Designing a minibinder against a mycobacterial DUF4189 protein

The target was a DUF4189 domain-containing protein from Mycobacterium, possibly one domain of a longer chain.

Target sequence: MPLHSAEAHTHKPVAHADQGSIAVVRPVPPSTRYGAIAVADNGAIGKAWRHRSRTDADQAALRQCGSPGCKVVSRFIGCGAVAHDGSVYHGGIGSTRPAAEQNAMTRLGGGWIVTWACN

Starting binder, 70 residues: MADDFIYYIARLGRAYRDPRLSGRDRAEVSRLMTELEEAKDEYDDDPSSRRRQRKAERVFRKVRRFLRRI

Structure prediction before any mutation:
């Protein structure tokens, strides 16, 4: 089994440890957090944010949405939003709430914002 | 309170789809609907909060004033 470069990027001499008392362990916790928004045609909504993986965020949003027809429409690292025009939903993303909302509205071509979330 | 959200969301949705509505008024529907949805989300999270109830009532007044005008 080859050792991949992700494990090979610890090249500080004994970067030693965030605690300073351990010889050399450099796990860097993931700083990236993931969020997701799911919707269903019946109006159900689920939102998740600050998860450690995209899979966890998607699953949490779908569980909160709670309907078999729920689909993730926004997957975000910054902020996500969902727009609706009475018939169709579109998700959006952006680094800020206004940017995510604008993205959702632009993709839909109008409508209004139903929900948003940020990490 | 929950019935008021349902009523105003439905009324604004109908107005949004009315082809006679001006572009300015359609944009106002979008703004009001966004405010209404935000107030509803906050209210649903804690229905006993007086602050959230008062915010909802302020939004309802804005929506009623708009609906009377168009």
């Amino acid at each position: 089994m080859p050792l991949h470069s992700a494990e090979a990027h610890t090249h500080k001499p004994v970067a030693h440890a965030d605690q300073g008392s351990i010889a050399v362990v450099r796990p860097v916790p993931p700083s990236t957090r993931y969020g997701a928004i799911a919707v269903a045609d019946n109006g159900a909504i689920g939102k998740a944010w600050r998860h450690r993986s995209r899979t966890d965020a998607d699953q949490a949003a779908l569980r909160q949405c709670g309907s078999p027809g729920c689909k993730v429409v926004s997957r975000f690292i910054g902020c996500g939003a969902v727009a609706h025009d009475g018939s169709v939903y579109h998700g959006g993303i952006g680094s800020t709430r206004p940017a995510a909302e604008q993205n959702a509205m632009t993709r839909l071509g109008g409508g209004w914002i139903v929900t948003w979330a940020c990490n | 309170m929950a019935d008021d959200f349902i009523y105003y969301i439905a009324r604004l949705g109908r107005a949004y789809r009315d082809p006679r509505l001006s572009g300015r008024d359609r944009a106002e529907v979008s703004r009001l609907m966004t405010e209404l949805e935000e107030a509803k989300d906050e209210y649903d999270d804690d229905p006993s909060s007086r602050r959230r109830q008062r915010k909802a009532e302020r939004v309802f007044r804005k929506v009623r004033r708009f609906l009377r005008r168009i």

The site centered on the target strand containing W112, I113 and V114, along with K47 on another strand, R97 on a helix, and loop residues D85, G86 and G111. The binder faced it with its first helix, through Y16, and its second, from S30 to D41. Each trial mutated the working design, meaning the best binder so far, and was compared with it. Structures and outcomes alike were computed, not measured in an assay.

Trial 1. S30->E replaced a second-helix serine that hydrogen-bonded to the backbone of the target's G111. What this did, basically, was reduce predicted binding. The variant had no reliable placement on the target, so no new contacts could be read. In this sequence, a longer, charged side chain may have disturbed the serine's bond, but that is uncertain.

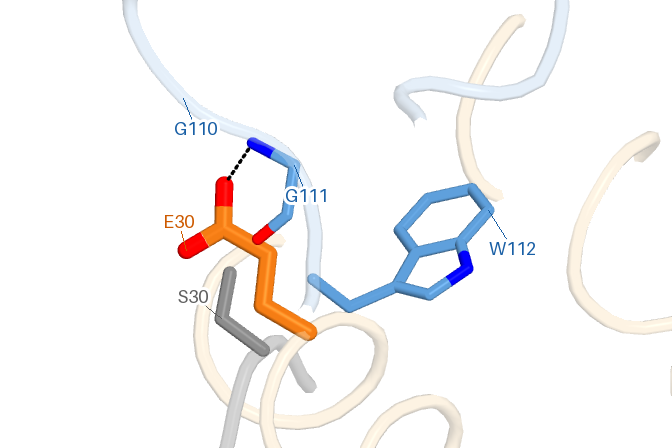
S30->E near target G110, G111 and W112, with the old side chain gray, the new one orange and target residues blue. Each close-up shows one of several predicted models, with close polar atoms joined by dashes; some don't hold up in repeat predictions, and the text doesn't count them.

Trial 2. M33->F changed a second-helix methionine that rested against the target's W112. Compared with the working design, it produced much looser predicted binding and no trustworthy pose. Methionine is slender and flexible, and a rigid ring may have been unable to follow the tryptophan's surface in the same way.

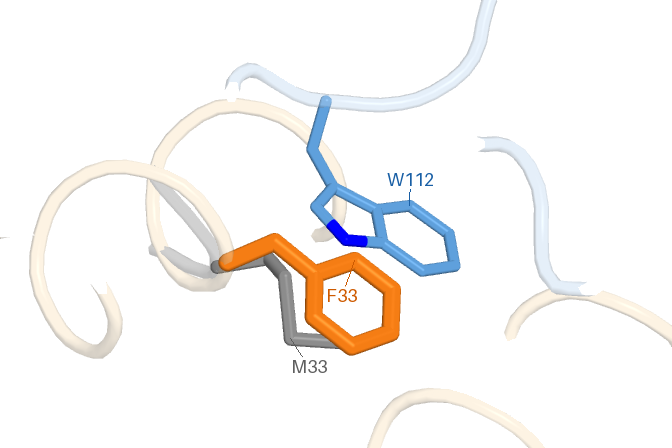
M33->F beside target W112, with the variant overlaid on the earlier pose.

Trial 3. D4->E lengthened a first-helix acid that had no lasting contact with the target. The binder was predicted to perform like the working design, and the mutation was not kept. The glutamate made no consistent contact either, so little change was to be expected.

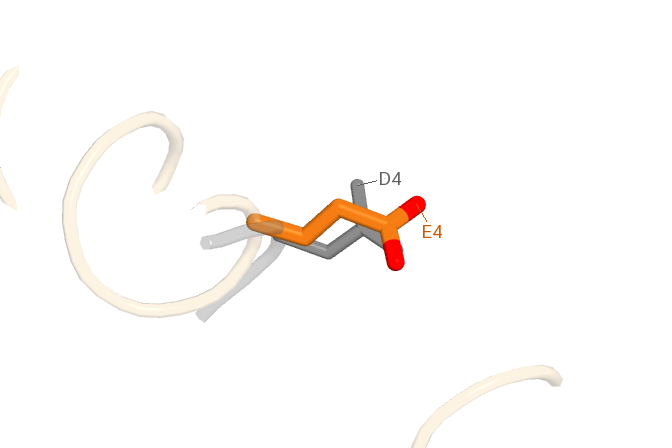
D4->E, with no target residue close enough to draw.

Trial 4. Y16->A, R17->E and E37->F were made together. The binder's Y16 had packed against target D85, G111 and W112 and hydrogen-bonded to the G111 backbone, while R17 grazed target G86 and E37 lay against target V114. The effect on predicted binding was strongly detrimental, and the pose became uncertain. Losing the well-connected tyrosine was a plausible cause, as was reversing the charge beside it, but the three mutations could not be separated.

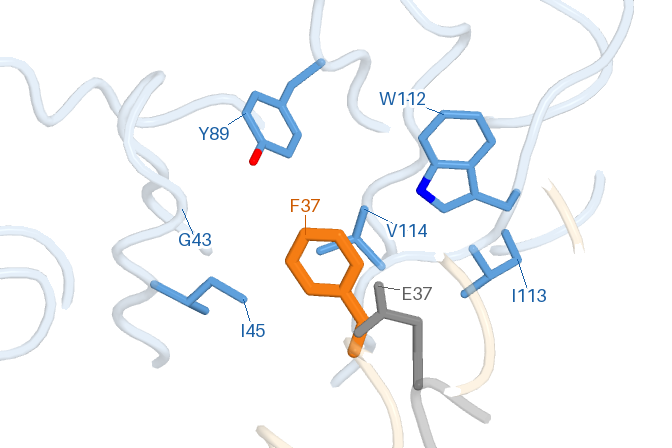
E37->F among target G43, I45, Y89, W112, I113 and V114.

Trial 5. G13->Y, S30->M and E37->M changed a first-helix glycine that just brushed target W112, the serine bonded to target G111, and the glutamate against target V114. What they did was sharply reduce predicted binding, leaving no dependable pose. A tyrosine might have crowded the space that glycine left open, although either methionine could have contributed.

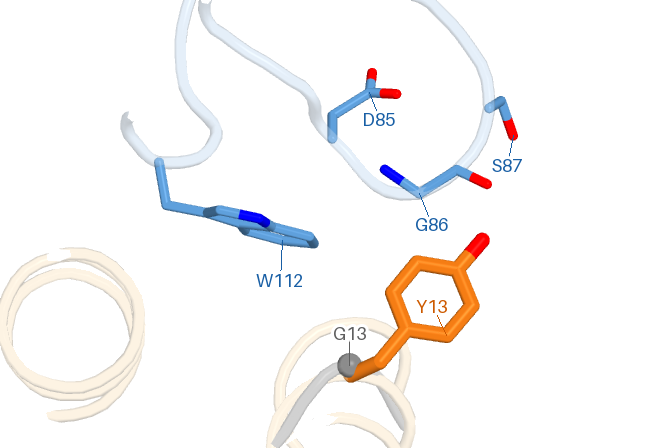
G13->Y near target D85, G86, S87 and W112, with the variant overlaid on the earlier pose.

Trial 6. M33->L put another hydrophobic residue in place of the methionine against target W112. Relative to the working design, it produced far looser predicted binding, and the binder could not be placed with confidence. Leucine is similar in size but shorter and branched, which suggested that shape mattered here as well as hydrophobicity.

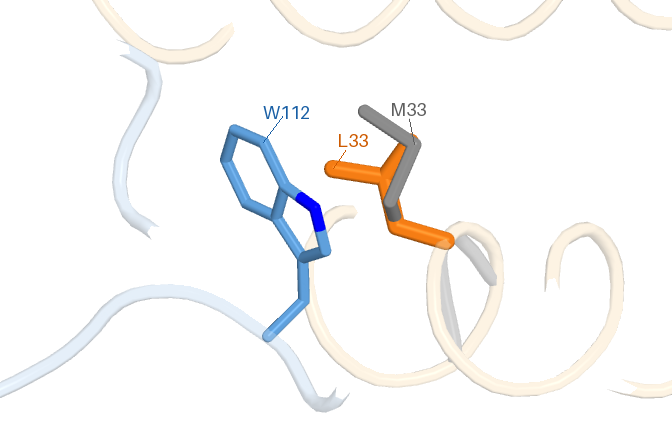
M33->L beside target W112, with the variant overlaid on the earlier pose.

Trial 7. R17->E, S30->W and T34->W replaced the arginine grazing target G86 and two small residues that hydrogen-bonded to the target backbone, S30 at G111 and T34 at I113. The binder was predicted to underperform the working design by a wide margin. No credible pose emerged. Two tryptophans may have been too bulky so near the target's main chain, though the charge reversal was also a suspect.

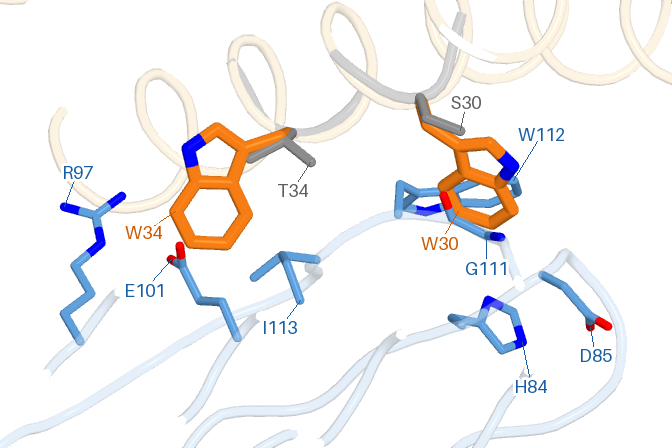
T34->W and S30->W near target H84, D85, R97, E101 and G111 to I113, with the variant overlaid on the earlier pose.

Trial 8. R17->D, on its own, changed the first-helix arginine that only lightly touched target G86. The effect on modelled binding was severely detrimental, with no settled pose. So faint a contact hardly explained this, but an acid here might have been repelled by the target's neighboring D85. That would also fit trials 4 and 7, which both carried R17->E.

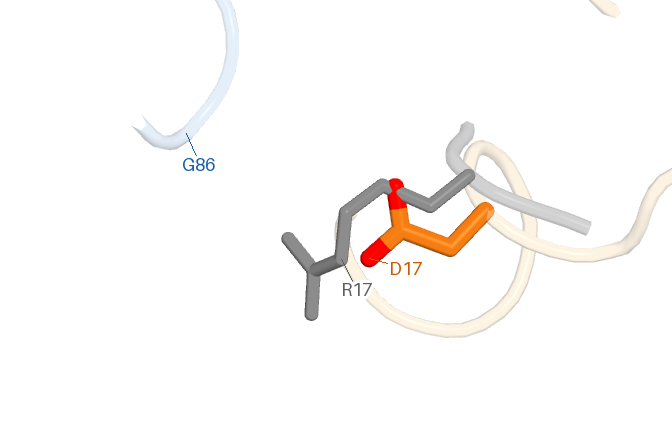
R17->D near target G86, with the variant overlaid on the earlier pose.

Trial 9. I6->Y, E37->Y and D44->F introduced three aromatic residues. Of those replaced, only E37 had a steady target contact, with V114. What the trio did was greatly boost predicted binding, and all three entered the working design. The binder's Y37 packed against both W112 and V114 of the target, while Y6 and F44 made no stable contact and Y16 stopped packing on target G111. A broad ring probably suited that hydrophobic patch better than an acid, making Y37 the likeliest contributor, though it was not tested alone.

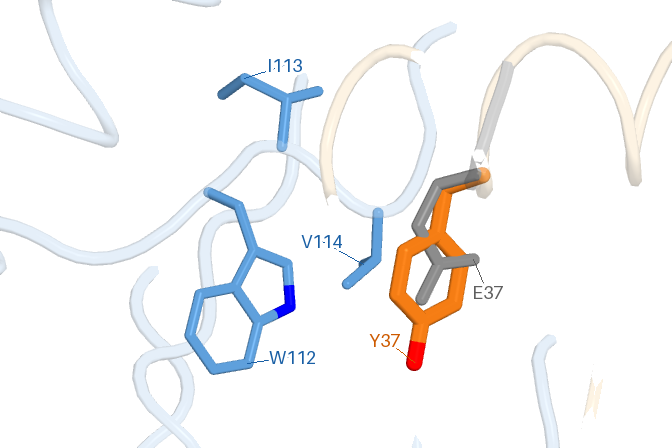
E37->Y against target W112, I113 and V114, with the old binder overlaid on the new pose.

Trial 10. M33->H, Y37->N and F44->M changed the methionine on target W112, the tyrosine spanning target W112 and V114, and a phenylalanine with no steady partner. Compared with the working design, they produced much looser predicted binding and no convincing pose. Two nonpolar contacts had been handed to more polar side chains at once, which probably left the strand poorly covered.

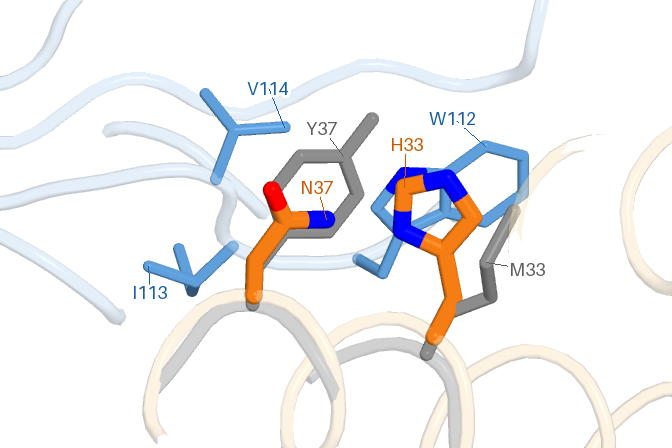
M33->H and Y37->N near target W112, I113 and V114, with the variant overlaid on the earlier pose.

Trial 11. Y16->W, M33->Y and F44->R came together. The binder's Y16 had hydrogen-bonded to the target's G111 backbone and, like M33, packed on target W112, while F44 had no firm contact. The variant was predicted to fall far short of the working design, and its placement was unreliable. Enlarging two neighbors of the same tryptophan may have overcrowded it, and the ring at position 33 recalled trial 2.

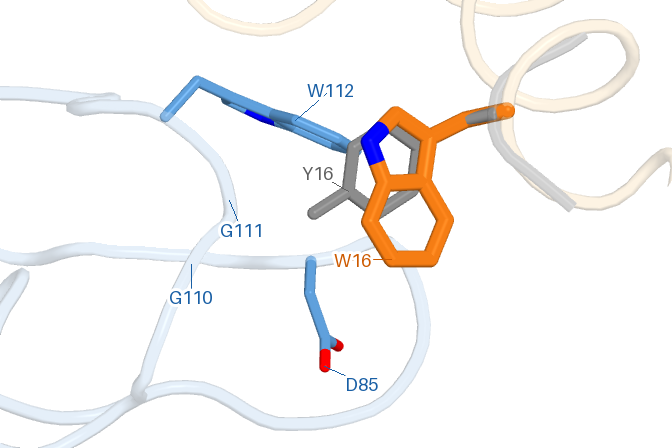
Y16->W near target D85, G110, G111 and W112, with the variant overlaid on the earlier pose.

Trial 12. M33->Q, D41->A and F44->L replaced the methionine on target W112, a second-helix aspartate, and the unpartnered phenylalanine. The aspartate had formed a salt bridge with target K47 and a hydrogen bond with target T115. The effect on predicted binding was heavily detrimental, and no pose could be trusted. Alanine could make neither polar interaction, and glutamine brought an amide to a hydrophobic contact, so either might have been responsible.

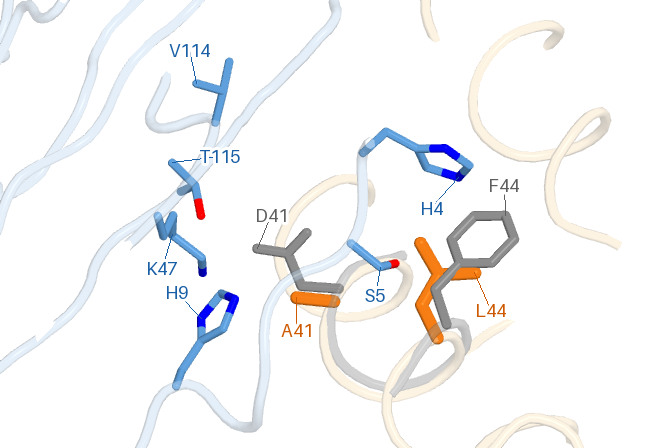
D41->A and F44->L near target H4, S5, H9, K47, V114 and T115, with the variant overlaid on the earlier pose.

Trial 13. D4->E was tried in the updated working design, where the aspartate still had no regular target contact. What it did, basically, was leave predicted binding as it was, and it was not adopted. The glutamate again found no partner, consistent with a position outside the interface.

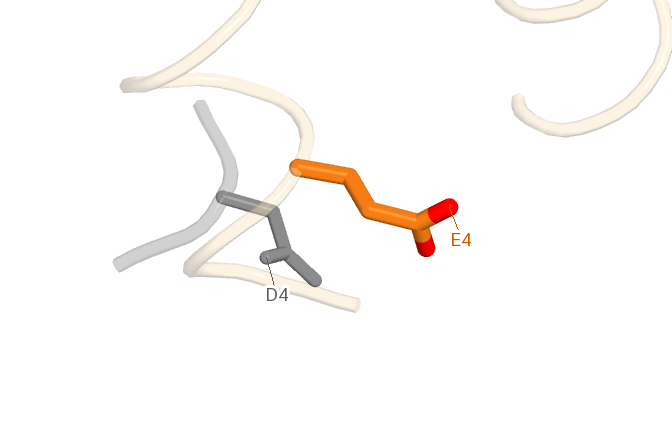
D4->E, with no target residue within drawing distance.

Trial 14. Y16->H, Y37->F and E38->N altered the tyrosine contacting target G111 and W112, the tyrosine over target W112 and V114, and a second-helix glutamate salt-bridged to target R97. Against the working design, they produced far looser predicted binding, and the pose shifted. The binder's H16 still packed on W112 but hydrogen-bonded to the target backbone at G110 instead of G111. F37 kept both packing partners, and N38 hydrogen-bonded to R97. The shorter histidine may have pulled the binder out of position, but the lost hydroxyl at 37 and charge at 38 were also candidates.

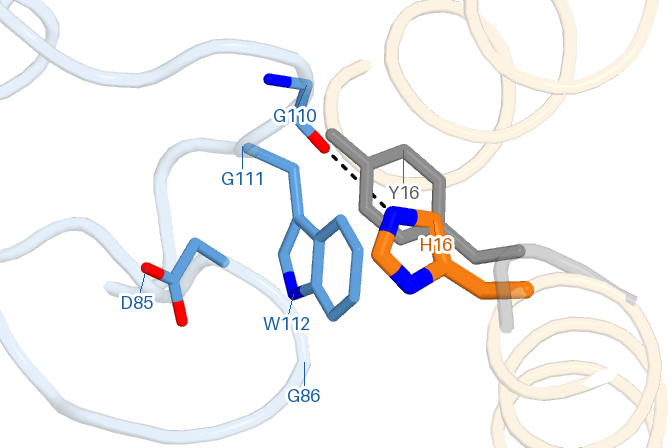
Y16->H near target D85, G86, G110, G111 and W112.

Trial 15. M33->I changed only the methionine lying against target W112. The binder was predicted to underperform the working design considerably and had no well-defined pose. Isoleucine branches right beside the backbone and probably could not match methionine's reach, echoing the leucine result.

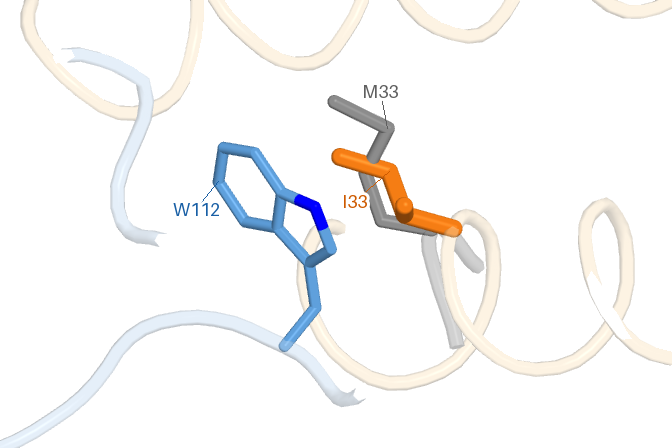
M33->I beside target W112.

Trial 16. Y16->L, Y37->V and D41->H replaced both tyrosines on target W112 and the aspartate paired with target K47 and T115. The effect on computed binding was strongly detrimental, and the binder's position was left unresolved. The smaller aliphatic residues presumably covered less of the strand, and histidine offered the lysine no negative charge, but the share of each was unknown.

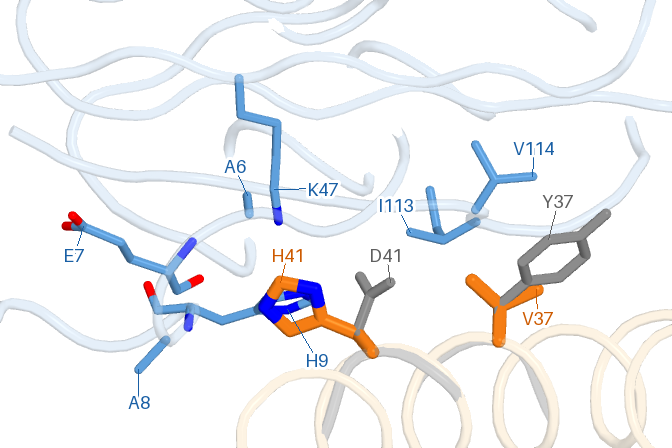
D41->H and Y37->V near target A6 to H9, K47, I113 and V114, with the variant overlaid on the earlier pose.

Trial 17. E38->G removed the side chain that formed a salt bridge with target R97. What this did was leave predicted binding about the same, so the working design kept E38. The glycine made no lasting contact. The bridge evidently added little, perhaps because water competes well for such charges, which made E38->N a less likely culprit in trial 14.

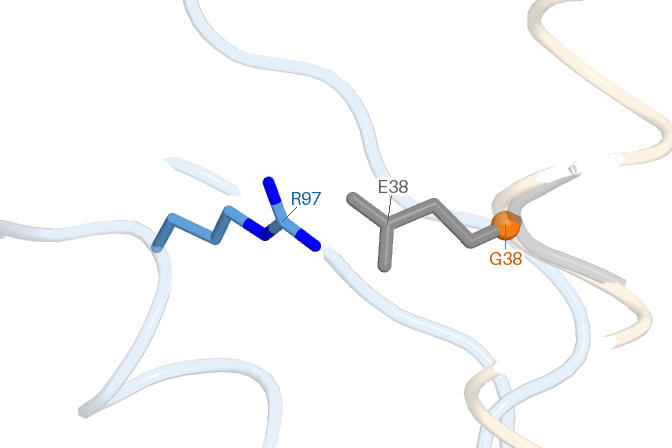
E38->G near target R97.

Trial 18. S30->E was made in the current working design, where the serine still hydrogen-bonded to the target's G111 backbone. In this comparison it produced tighter predicted binding, and it was carried forward. The glutamate kept a hydrogen bond to that backbone and also packed against target G110 and G111. The binder's Y16 gained packing on target G86 but lost its bond to G111, and T34 lost its bond to target I113. The same mutation had hurt in trial 1, so the mutations from trial 9 may have steadied the binder enough for a longer side chain to lie along the glycine loop.

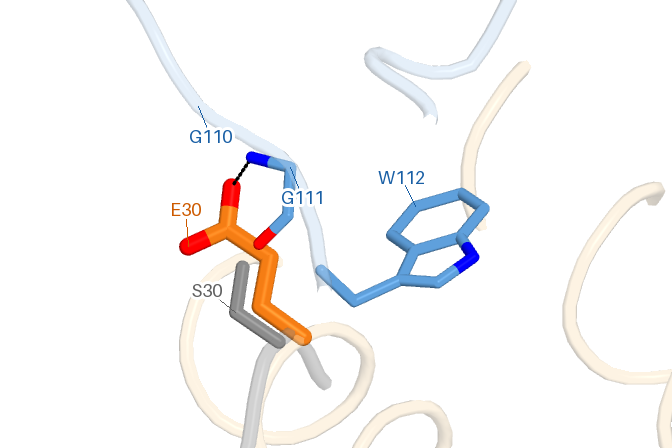
S30->E near target G110, G111 and W112.

Trial 19. M33->I, F44->D and D45->S replaced the methionine on target W112 and two second-helix residues with marginal contacts, F44 to target S5 and H9, and D45 to target H9. The binder was predicted to underperform the working design greatly, and its pose moved. I33 packed on target H84 and W112, while D44 and S45 had no steady partners. The binder's Y6 gained contacts with target G43 and A44, and Y16 with target D85, but E30 lost its hold on target G110 and G111. Given trial 15, isoleucine was the leading suspect, and the added contacts evidently did not compensate.

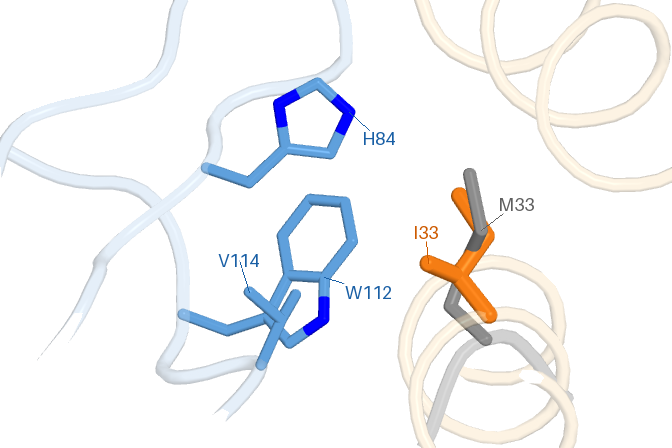
M33->I near target H84, W112 and V114, with the old binder overlaid on the new pose.

The best design overall came from trial 18 and carried I6->Y, S30->E, E37->Y and D44->F. It was predicted to bind far better than the starting binder, with a confidently modelled interface.

Final sequence: MADDFYYYIARLGRAYRDPRLSGRDRAEVERLMTELYEAKDEYFDDPSSRRRQRKAERVFRKVRRFLRRI

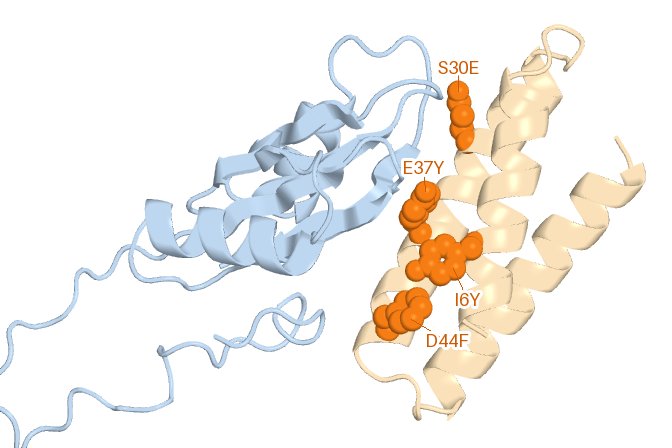
The final complex, with the target pale blue, the binder pale orange and side chains that differ from the start as orange spheres.

The predictions favored a binder that surrounded the target's W112 with Y16, M33 and Y37, with Y37 also covering target V114. Methionine at 33 had the firmest support, since phenylalanine, leucine and isoleucine each sharply lowered predicted binding on their own. Tyrosines at 16 and 37 were favored on evidence from combined mutations, as was an aspartate at 41 facing target K47 and T115. Glutamate at 30 suited the target's G110 and G111 loop, but only with the trial 9 mutations present. The binder's E38 salt bridge to target R97 appeared dispensable, and position 4 accepted either acid. The predictions argued against branched or aromatic residues at 33, an acid at 17 and, more tentatively, bulky rings at 13, 30 and 34 or smaller side chains at 16 and 37.